The target was the bacterial flagellar secretion chaperone FliS.

Target sequence: MKDGYTAYQTANIDTADQGKLILIAYDVAIKHCRLALEIFADRTKAEERTKHLFKVQDAVAELMGALRLDVGDIAKNLYRLYEYMNWRLVNAGIKQKPEHVQEVLGYLTDLRGAWKDAVESIKAQKKVSMDNGQPASIAVSG

Starting minibinder: MRRRRDEAEKKLVRVLRRLLRQAGIRLDSDGDDDEQAEELAKLLESILAQMRADDDDRERLRRRR

Here is the predicted structure of the unmutated complex.
């Protein structure tokens, strides 16, 4: 199962909206948390559960890769939360603890909502856009 | 226009702080809510700057299709 992953590398390059990719990664992670929870206790589906947990971890890794840790402590704190989530998911699979997956699902859901608002806020500013008050390029040349 | 960081960035900072506390993860910095909100705003700006740079370079990648 690699349809969306392969597509963004080869065919979906024409969209170029990285902010949207962040939200898509959250949606993938949330979906697979829910799918893993649905089958969590079914031992005949342990392999399927593991695949879902891997997809969550993969999506979280995409989110970690988008972080610029040199921005400051907030980026480092977010990175630590993502590390914790992945560690919880690994332990959920090994120790059969669905409450760890439920915890991660809650974090992803809350973070996604806040990220969506932040991304939309910045996009709206770009629409109003133009270098009206800030960039040196306006006031410089004659 | 100087108002690029708004309620949305502050909300994300508050959500992150709450989740870190729930997870038992200590914050690296405990002091400056304004600074953390500005750091998050910079993170968002860098993502958007990547989007613009990718848009610029990725138009050439589209020619590969």
């Amino acid at each position: 199962m690699k349809d969306g992953y392969t597509a963004y590398q080869t065919a979906n390059i024409d969209t170029a909206d990285q902010g949207k990719l962040i939200l898509i990664a959250y949606d993938v992670a949330i979906k697979h948390c829910r799918l893993a929870l649905e089958i969590f206790a079914d031992r005949t589906k342990a392999e399927e559960r593991t695949k879902h947990l891997f997809k969550v971890q993969d999506a979280v890794a995409e989110l970690m890769g988008a972080l610029r840790l040199d921005v400051g402590d907030i980026a480092k704190n977010l990175y630590r939360l993502y590390e914790y989530m992945n560690w919880r998911l690994v332990n959920a699979g090994i120790k059969q603890k669905p409450e760890h997956v439920q915890e991660v699902l809650g974090y992803l859901t809350d973070l996604r909502g806040a990220w969506k608002d932040a991304v939309e806020s910045i996009k709206a500013q770009k629409k109003v856009s133009m270098d009206n008050g800030q960039p040196a390029s306006i006031a410089v040349s004659g | 226009m100087r108002r690029r960081r708004d309620e949305a960035e502050k909300k994300l900072v508050r959500v992150l702080r709450r989740l870190l506390r729930q997870a038992g993860i200590r914050l690296d910095s405990d002091g400056d809510d304004d600074e953390q909100a500005e750091e998050l705003a910079k993170l968002l700006e860098s993502i958007l700057a990547q989007m613009r740079a990718d848009d610029d370079d990725r138009e050439r990648l589209r020619r590969r299709r």

All structures and binding outcomes here are predictions from computed models of the interface, not measurements.

The first mutant of the starting design was Glu39Gln + Arg64Ile. Binder Glu39, in helix 2, hydrogen-bonded to the backbone of target Asp73 and Ile74, while Arg64, in helix 3, had no stable contact. Computed binding went up, and the mutant became the parent, the running best on which further swaps were made and judged. Gln39 kept the hydrogen bonds without a negative charge beside Asp73. Ile64 settled against target Val28, Lys55, Asp58 and Ala59, and its backbone bonded to His32. Better anchoring of helix 3 and reduced repulsion may both have helped.

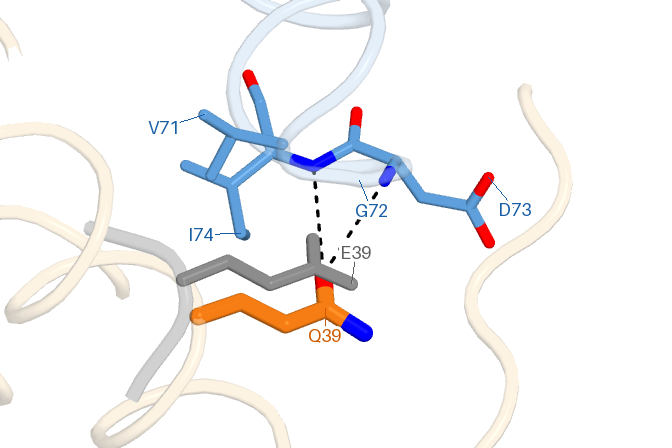
Glu39Gln beside target Val71, Gly72, Asp73 and Ile74, with the old side chain gray, the new one orange and target residues blue. Throughout, dashed lines are the polar contacts of just the one model drawn; the text goes by what most predictions agree on, which may be fewer bonds.

Lys11Arg + Asp28Gln + Ser46Ala followed. Lys11 had formed a salt bridge with target Asp117, Asp28 had grazed target Asp73 and Asn77, and Ser46 had hydrogen-bonded to target Arg68. The modelled interaction got stronger, and all three swaps were kept. Gln28 made a backbone hydrogen bond to Asn77, Ala46 rested against Arg68, and Arg11 only brushed Asp117 in this model. Removing another acid near Asp73 was a plausible, though unisolated, cause.

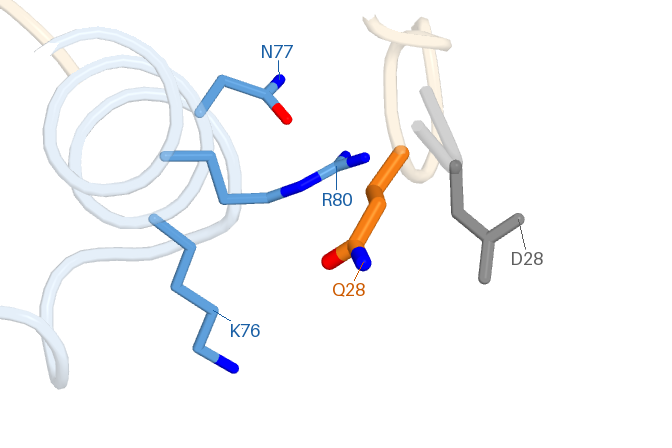
Asp28Gln with target Lys76, Asn77 and Arg80.

In Ala8Leu + Arg60Ser + Arg65Trp, the old residues had respectively touched target Asp117, formed a salt bridge with target Glu62, and contacted target Thr10 and Ile13. The mutant scored below the parent and was dropped. Leu8 still met Asp117, Ser60 made only a hydrogen bond with Glu62 in place of the charge pair, and Trp65 shifted to target Gln9, Asp27 and Val28. The lost salt bridge may have outweighed the tryptophan's new contacts.

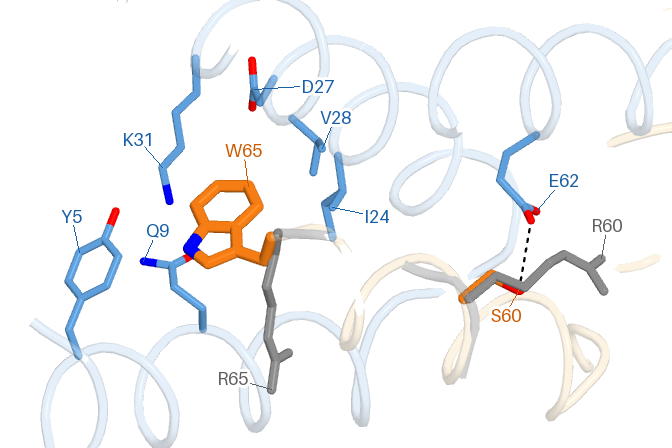
Arg65Trp and Arg60Ser with target Tyr5, Gln9, Ile24, Asp27, Val28, Lys31 and Glu62.

Gln39Leu + Ile47Gln altered helix 2, where Gln39 bonded to the backbone of target Asp73 and Ile74, and Ile47 lay against target Gln18 and Trp115. The pair was predicted to diminish binding and was not kept. Leu39, whose side chain cannot hydrogen-bond, barely reached the target, and Gln47 left Trp115 for target Ile22 and Ala66. Each swap probably put the wrong polarity in its site.

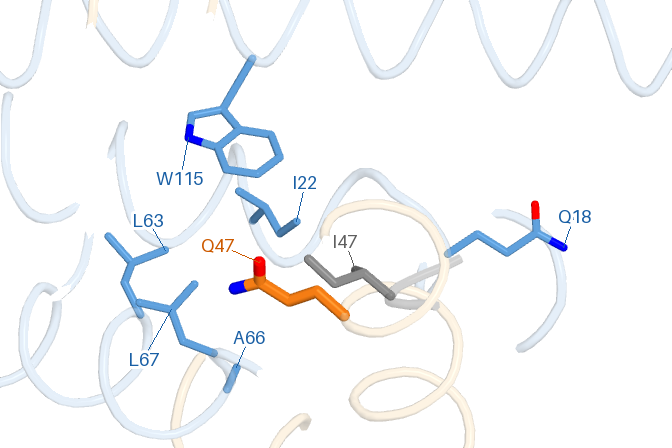
Ile47Gln with target Gln18, Ile22, Leu63, Ala66, Leu67 and Trp115.

Glu9Met + Leu27Phe replaced a helix 1 glutamate that skimmed the target around Ala118 and Ile122, and a loop leucine that touched target Asn77. Computed binding went up, making this the new parent. Met9 lay against Ala118 and Ile122, and Phe27 reached target Ile74 as well as Asn77. Both likely covered more nonpolar surface, which a charged glutamate does poorly.

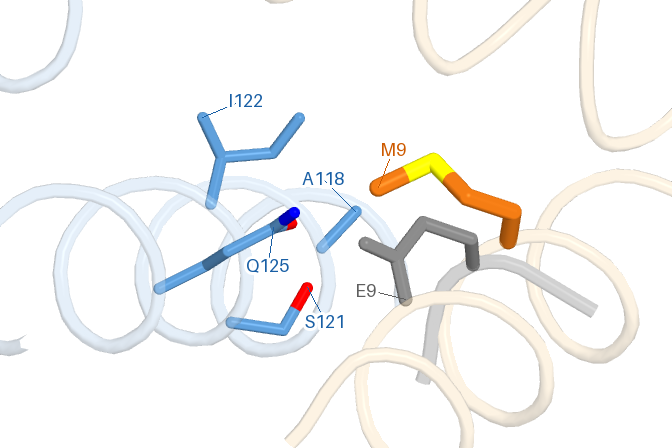
Glu9Met with target Ala118, Ser121, Ile122 and Gln125.

Next came Met9Phe + Gly31Ala + Leu44Ala. Met9 touched target Ala118 and Ile122, Gly31 had no lasting contact, and Leu44 sat among target Trp115, Ala118, Val119 and Ile122. The modelled interaction got weaker, so the parent stayed. Phe9 kept the methionine's partners and Ala31 found none, but Ala44 retained only Trp115. An underfilled hydrophobic site at position 44 was the likeliest cause.

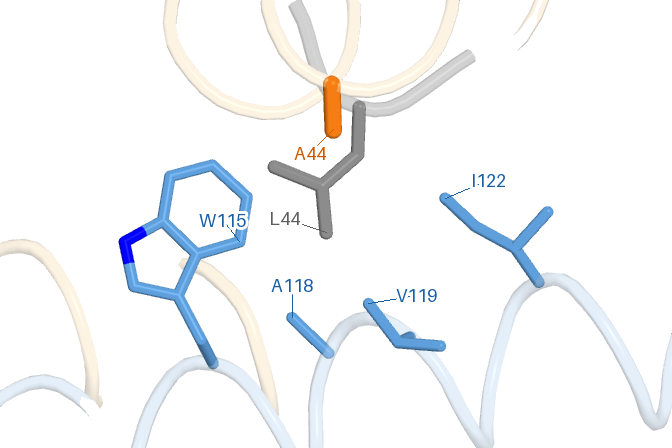
Leu44Ala with target Trp115, Ala118, Val119 and Ile122.

Ala53Gly + Asp57Ala changed a loop alanine with no regular target contact and a helix 3 aspartate close to the like-charged target Glu62. This mutant scored above the parent and replaced it. Gly53 remained out of contact, and Ala57 scarcely touched Glu62. The gain probably came from relieved repulsion, although a more flexible loop could also have contributed.

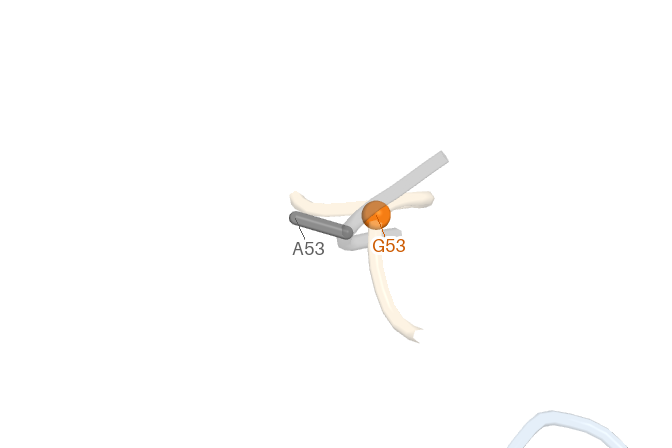
Ala53Gly, with no target residue near enough to be drawn.

Ile25Leu + Arg26Pro lay in the loop after helix 1, where Ile25 contacted target Arg80, Leu81 and Tyr84, and Arg26 grazed target Asn77. Computed binding was essentially unchanged, and the parent was retained. Leu25 lost Leu81, while Pro26 leaned on Arg80 and bonded to it through its backbone. The loss and gain may have cancelled.

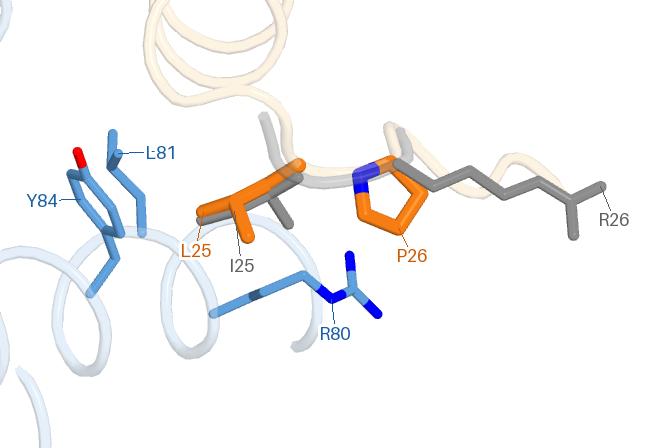
Ile25Leu and Arg26Pro with target Arg80, Leu81 and Tyr84.

Ala8Gly + Leu44Phe combined a swap in light contact with target Asp117, Ala118 and Ser121 with another at the leucine spanning target Trp115 to Ile122. Computed binding went down, and both were discarded. Gly8 remained marginal, and Phe44 gained target Ile22 but lost Ala118, while neighbouring binder Ile47 and Leu48 shifted their contacts. The ring may have fitted less well than leucine, or glycine may have loosened helix 1.

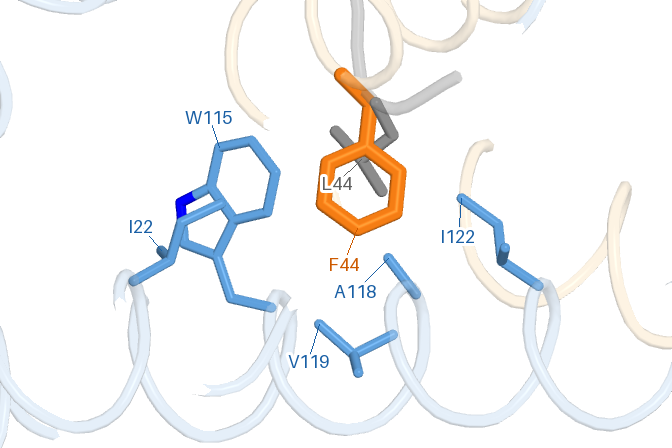
Leu44Phe with target Ile22, Trp115, Ala118, Val119 and Ile122.

In Leu12Tyr + Leu44Pro + Arg52Gln, Leu12 had rested on target Ala114 and Trp115, Leu44 had filled the adjoining hydrophobic site, and Arg52 had brushed target Thr15 and Ala16. The modelled interaction got much weaker, and the mutant was rejected. Tyr12 kept the same partners, Gln52 met target Gln18, and Pro44 lost target Ala118 and Val119. Proline likely filled the site poorly and strained helix 2, and the bulkier tyrosine may have added crowding.

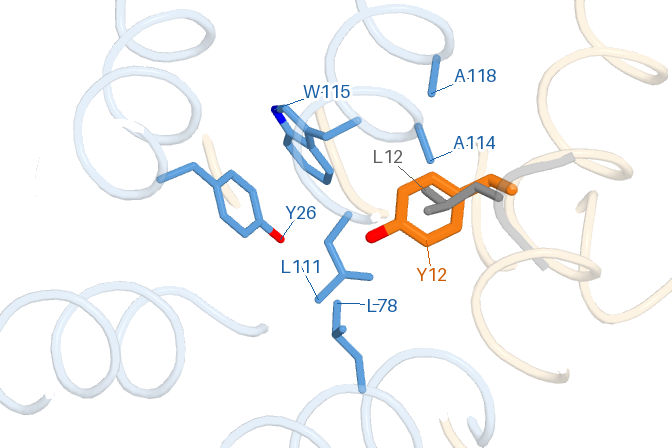
Leu12Tyr with target Tyr26, Leu78, Leu111, Ala114, Trp115 and Ala118.

Leu43Tyr + Asp54Leu replaced a leucine lying along target Leu67, Arg68 and Val71, and a loop aspartate barely reaching target Gln18. The mutant scored level with the parent and was not adopted. Tyr43 added a hydrogen bond to the backbone of target Ala66, and Leu54 met target Asp17, Gln18 and Leu21. Losses elsewhere, including binder Ile47's contact with target Trp115, possibly offset these gains.

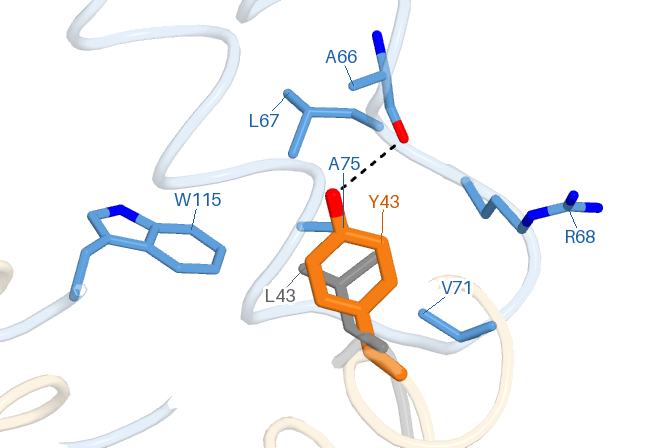
Leu43Tyr with target Ala66, Leu67, Arg68, Val71, Ala75 and Trp115.

Leu12Ile + Arg60Phe revisited the leucine on target Ala114 and Trp115 and the arginine paired with target Glu62. These swaps were predicted to diminish binding and were dropped. Ile12 additionally reached target Ala118, but binder Val15 lost Ala114. Phe60 lay against target Asp58 and Glu62 with no salt bridge. As with Ser60, the missing positive charge was a likely cost, though isoleucine's branched shape could also have mattered.

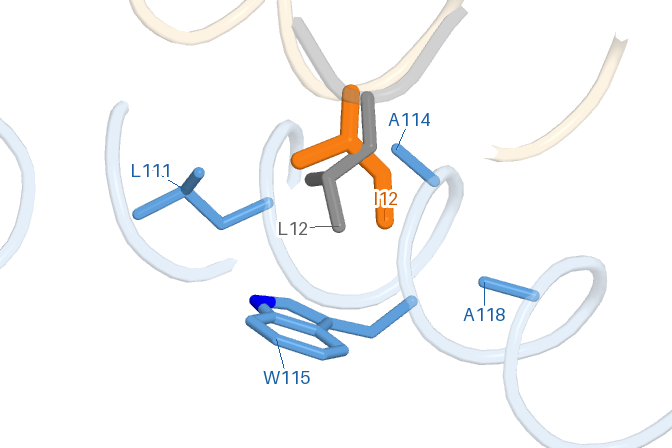
Leu12Ile with target Leu111, Ala114, Trp115 and Ala118.

Leu20Gln + Arg62Met changed a helix 1 leucine touching target Asn77 and Leu81, and a helix 3 arginine paired with target Asp14. The modelled interaction held about steady, and the parent stood. Gln20 kept both partners, while Met62 traded the salt bridge for contact with target Ile24. Position 20, beside a polar asparagine, apparently tolerated an amide.

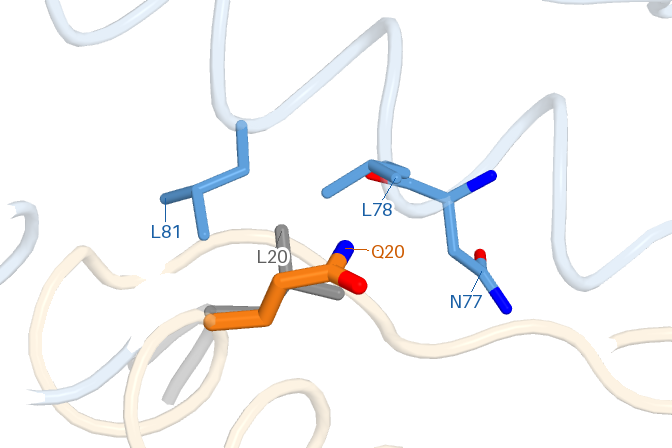
Leu20Gln with target Asn77, Leu78 and Leu81.

Arg2Ser + Arg58Phe removed two arginines. Arg2 had grazed target Gln125, and Arg58 had bonded to the backbone of target Ile13 and Ala16 while touching Ile13, Asp14 and Leu21. Computed binding hardly moved, and neither swap was carried forward. Ser2 made no stable contact, and Phe58 kept Ile13 and Leu21 without the hydrogen bonds. Nonpolar contact may have compensated for them.

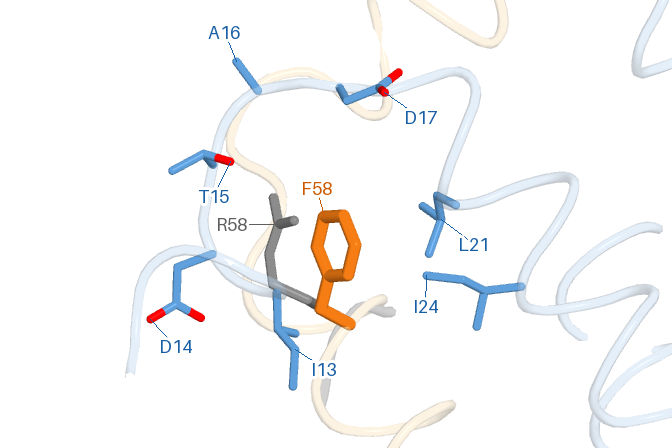
Arg58Phe with target Ile13, Asp14, Thr15, Ala16, Asp17, Leu21 and Ile24.

For Val13Ala + Ala46Pro, the old valine had touched target Ile74, and the old alanine had only skimmed target Arg68. The mutant scored about the same as the parent, which was kept. Ala13 almost lost Ile74, and Pro46 stayed at the margin. Other binder residues around Ile74 may have made the valine dispensable, but the contacts did not explain why helix 2 tolerated this proline.

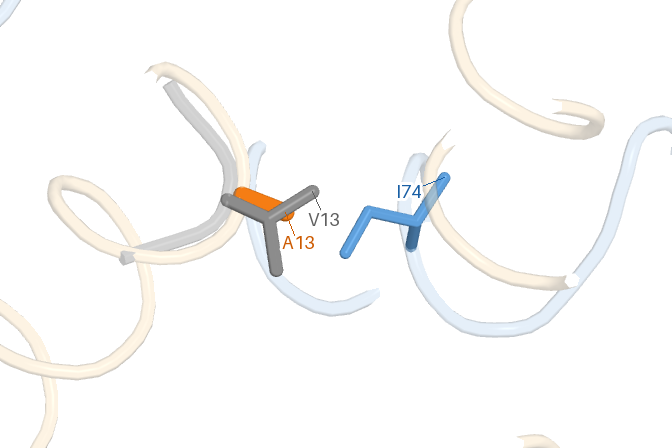
Val13Ala with target Ile74.

Leu40Glu + Ala49Val altered helix 2, where Leu40 lay against target Ile74 and Ala49 had no consistent contact. Computed binding went down sharply, and the mutant was discarded. Val49 remained out of contact. Glu40 still met Ile74, but binder Gln39 lost its hydrogen bonds to the backbone of target Asp73 and Ile74. A charge on this nonpolar spot, near the acidic Asp73, probably disrupted the local fit.

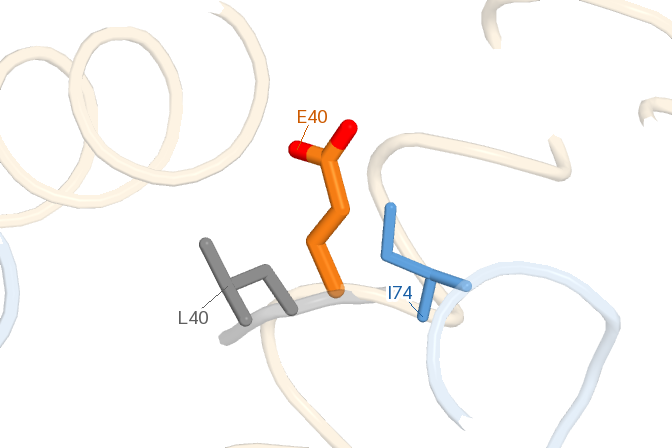
Leu40Glu with target Ile74.

The best design overall was the Ala53Gly + Asp57Ala mutant, which also carried Glu9Met, Lys11Arg, Leu27Phe, Asp28Gln, Glu39Gln, Ser46Ala and Arg64Ile. It scored far above the starting design, and its interface was predicted with confidence.

Final minibinder: MRRRRDEAMKRLVRVLRRLLRQAGIRFQSDGDDDEQAEQLAKLLEAILAQMRGDDDARERLRRIR

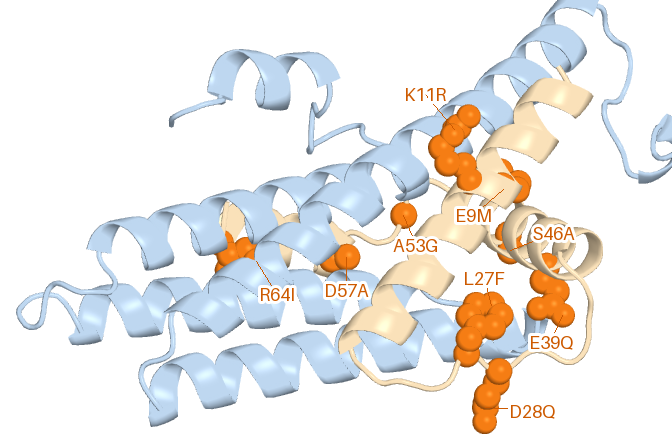
The final complex, with the target pale blue, the binder pale orange and side chains that differ from the start as orange spheres.

The predictions favored a hydrophobic core, although no swap was tested alone. Binder Leu12, Leu44 and Ile47 gathered around target Trp115, Met9 covered Ala118 and Ile122, and Phe27 and Leu40 covered Ile74. Leu16 and Leu19, never varied, flanked target Leu81, and Ile64 anchored helix 3 near target Val28. Leucine fared best at positions 12, 40 and 44.

Around this core, the models favored a neutral hydrogen-bonding glutamine at binder position 39 and an arginine at 60 for target Glu62, while Arg11 and Arg18 paired with target Asp117 and Asp110. Positions 13, 20, 43, 46, 58 and 62 appeared more permissive. The predictions argued against binder acids near target Asp73 or Glu62, charged or polar side chains at 40 and 47, and a smaller, larger or helix-breaking residue at 44.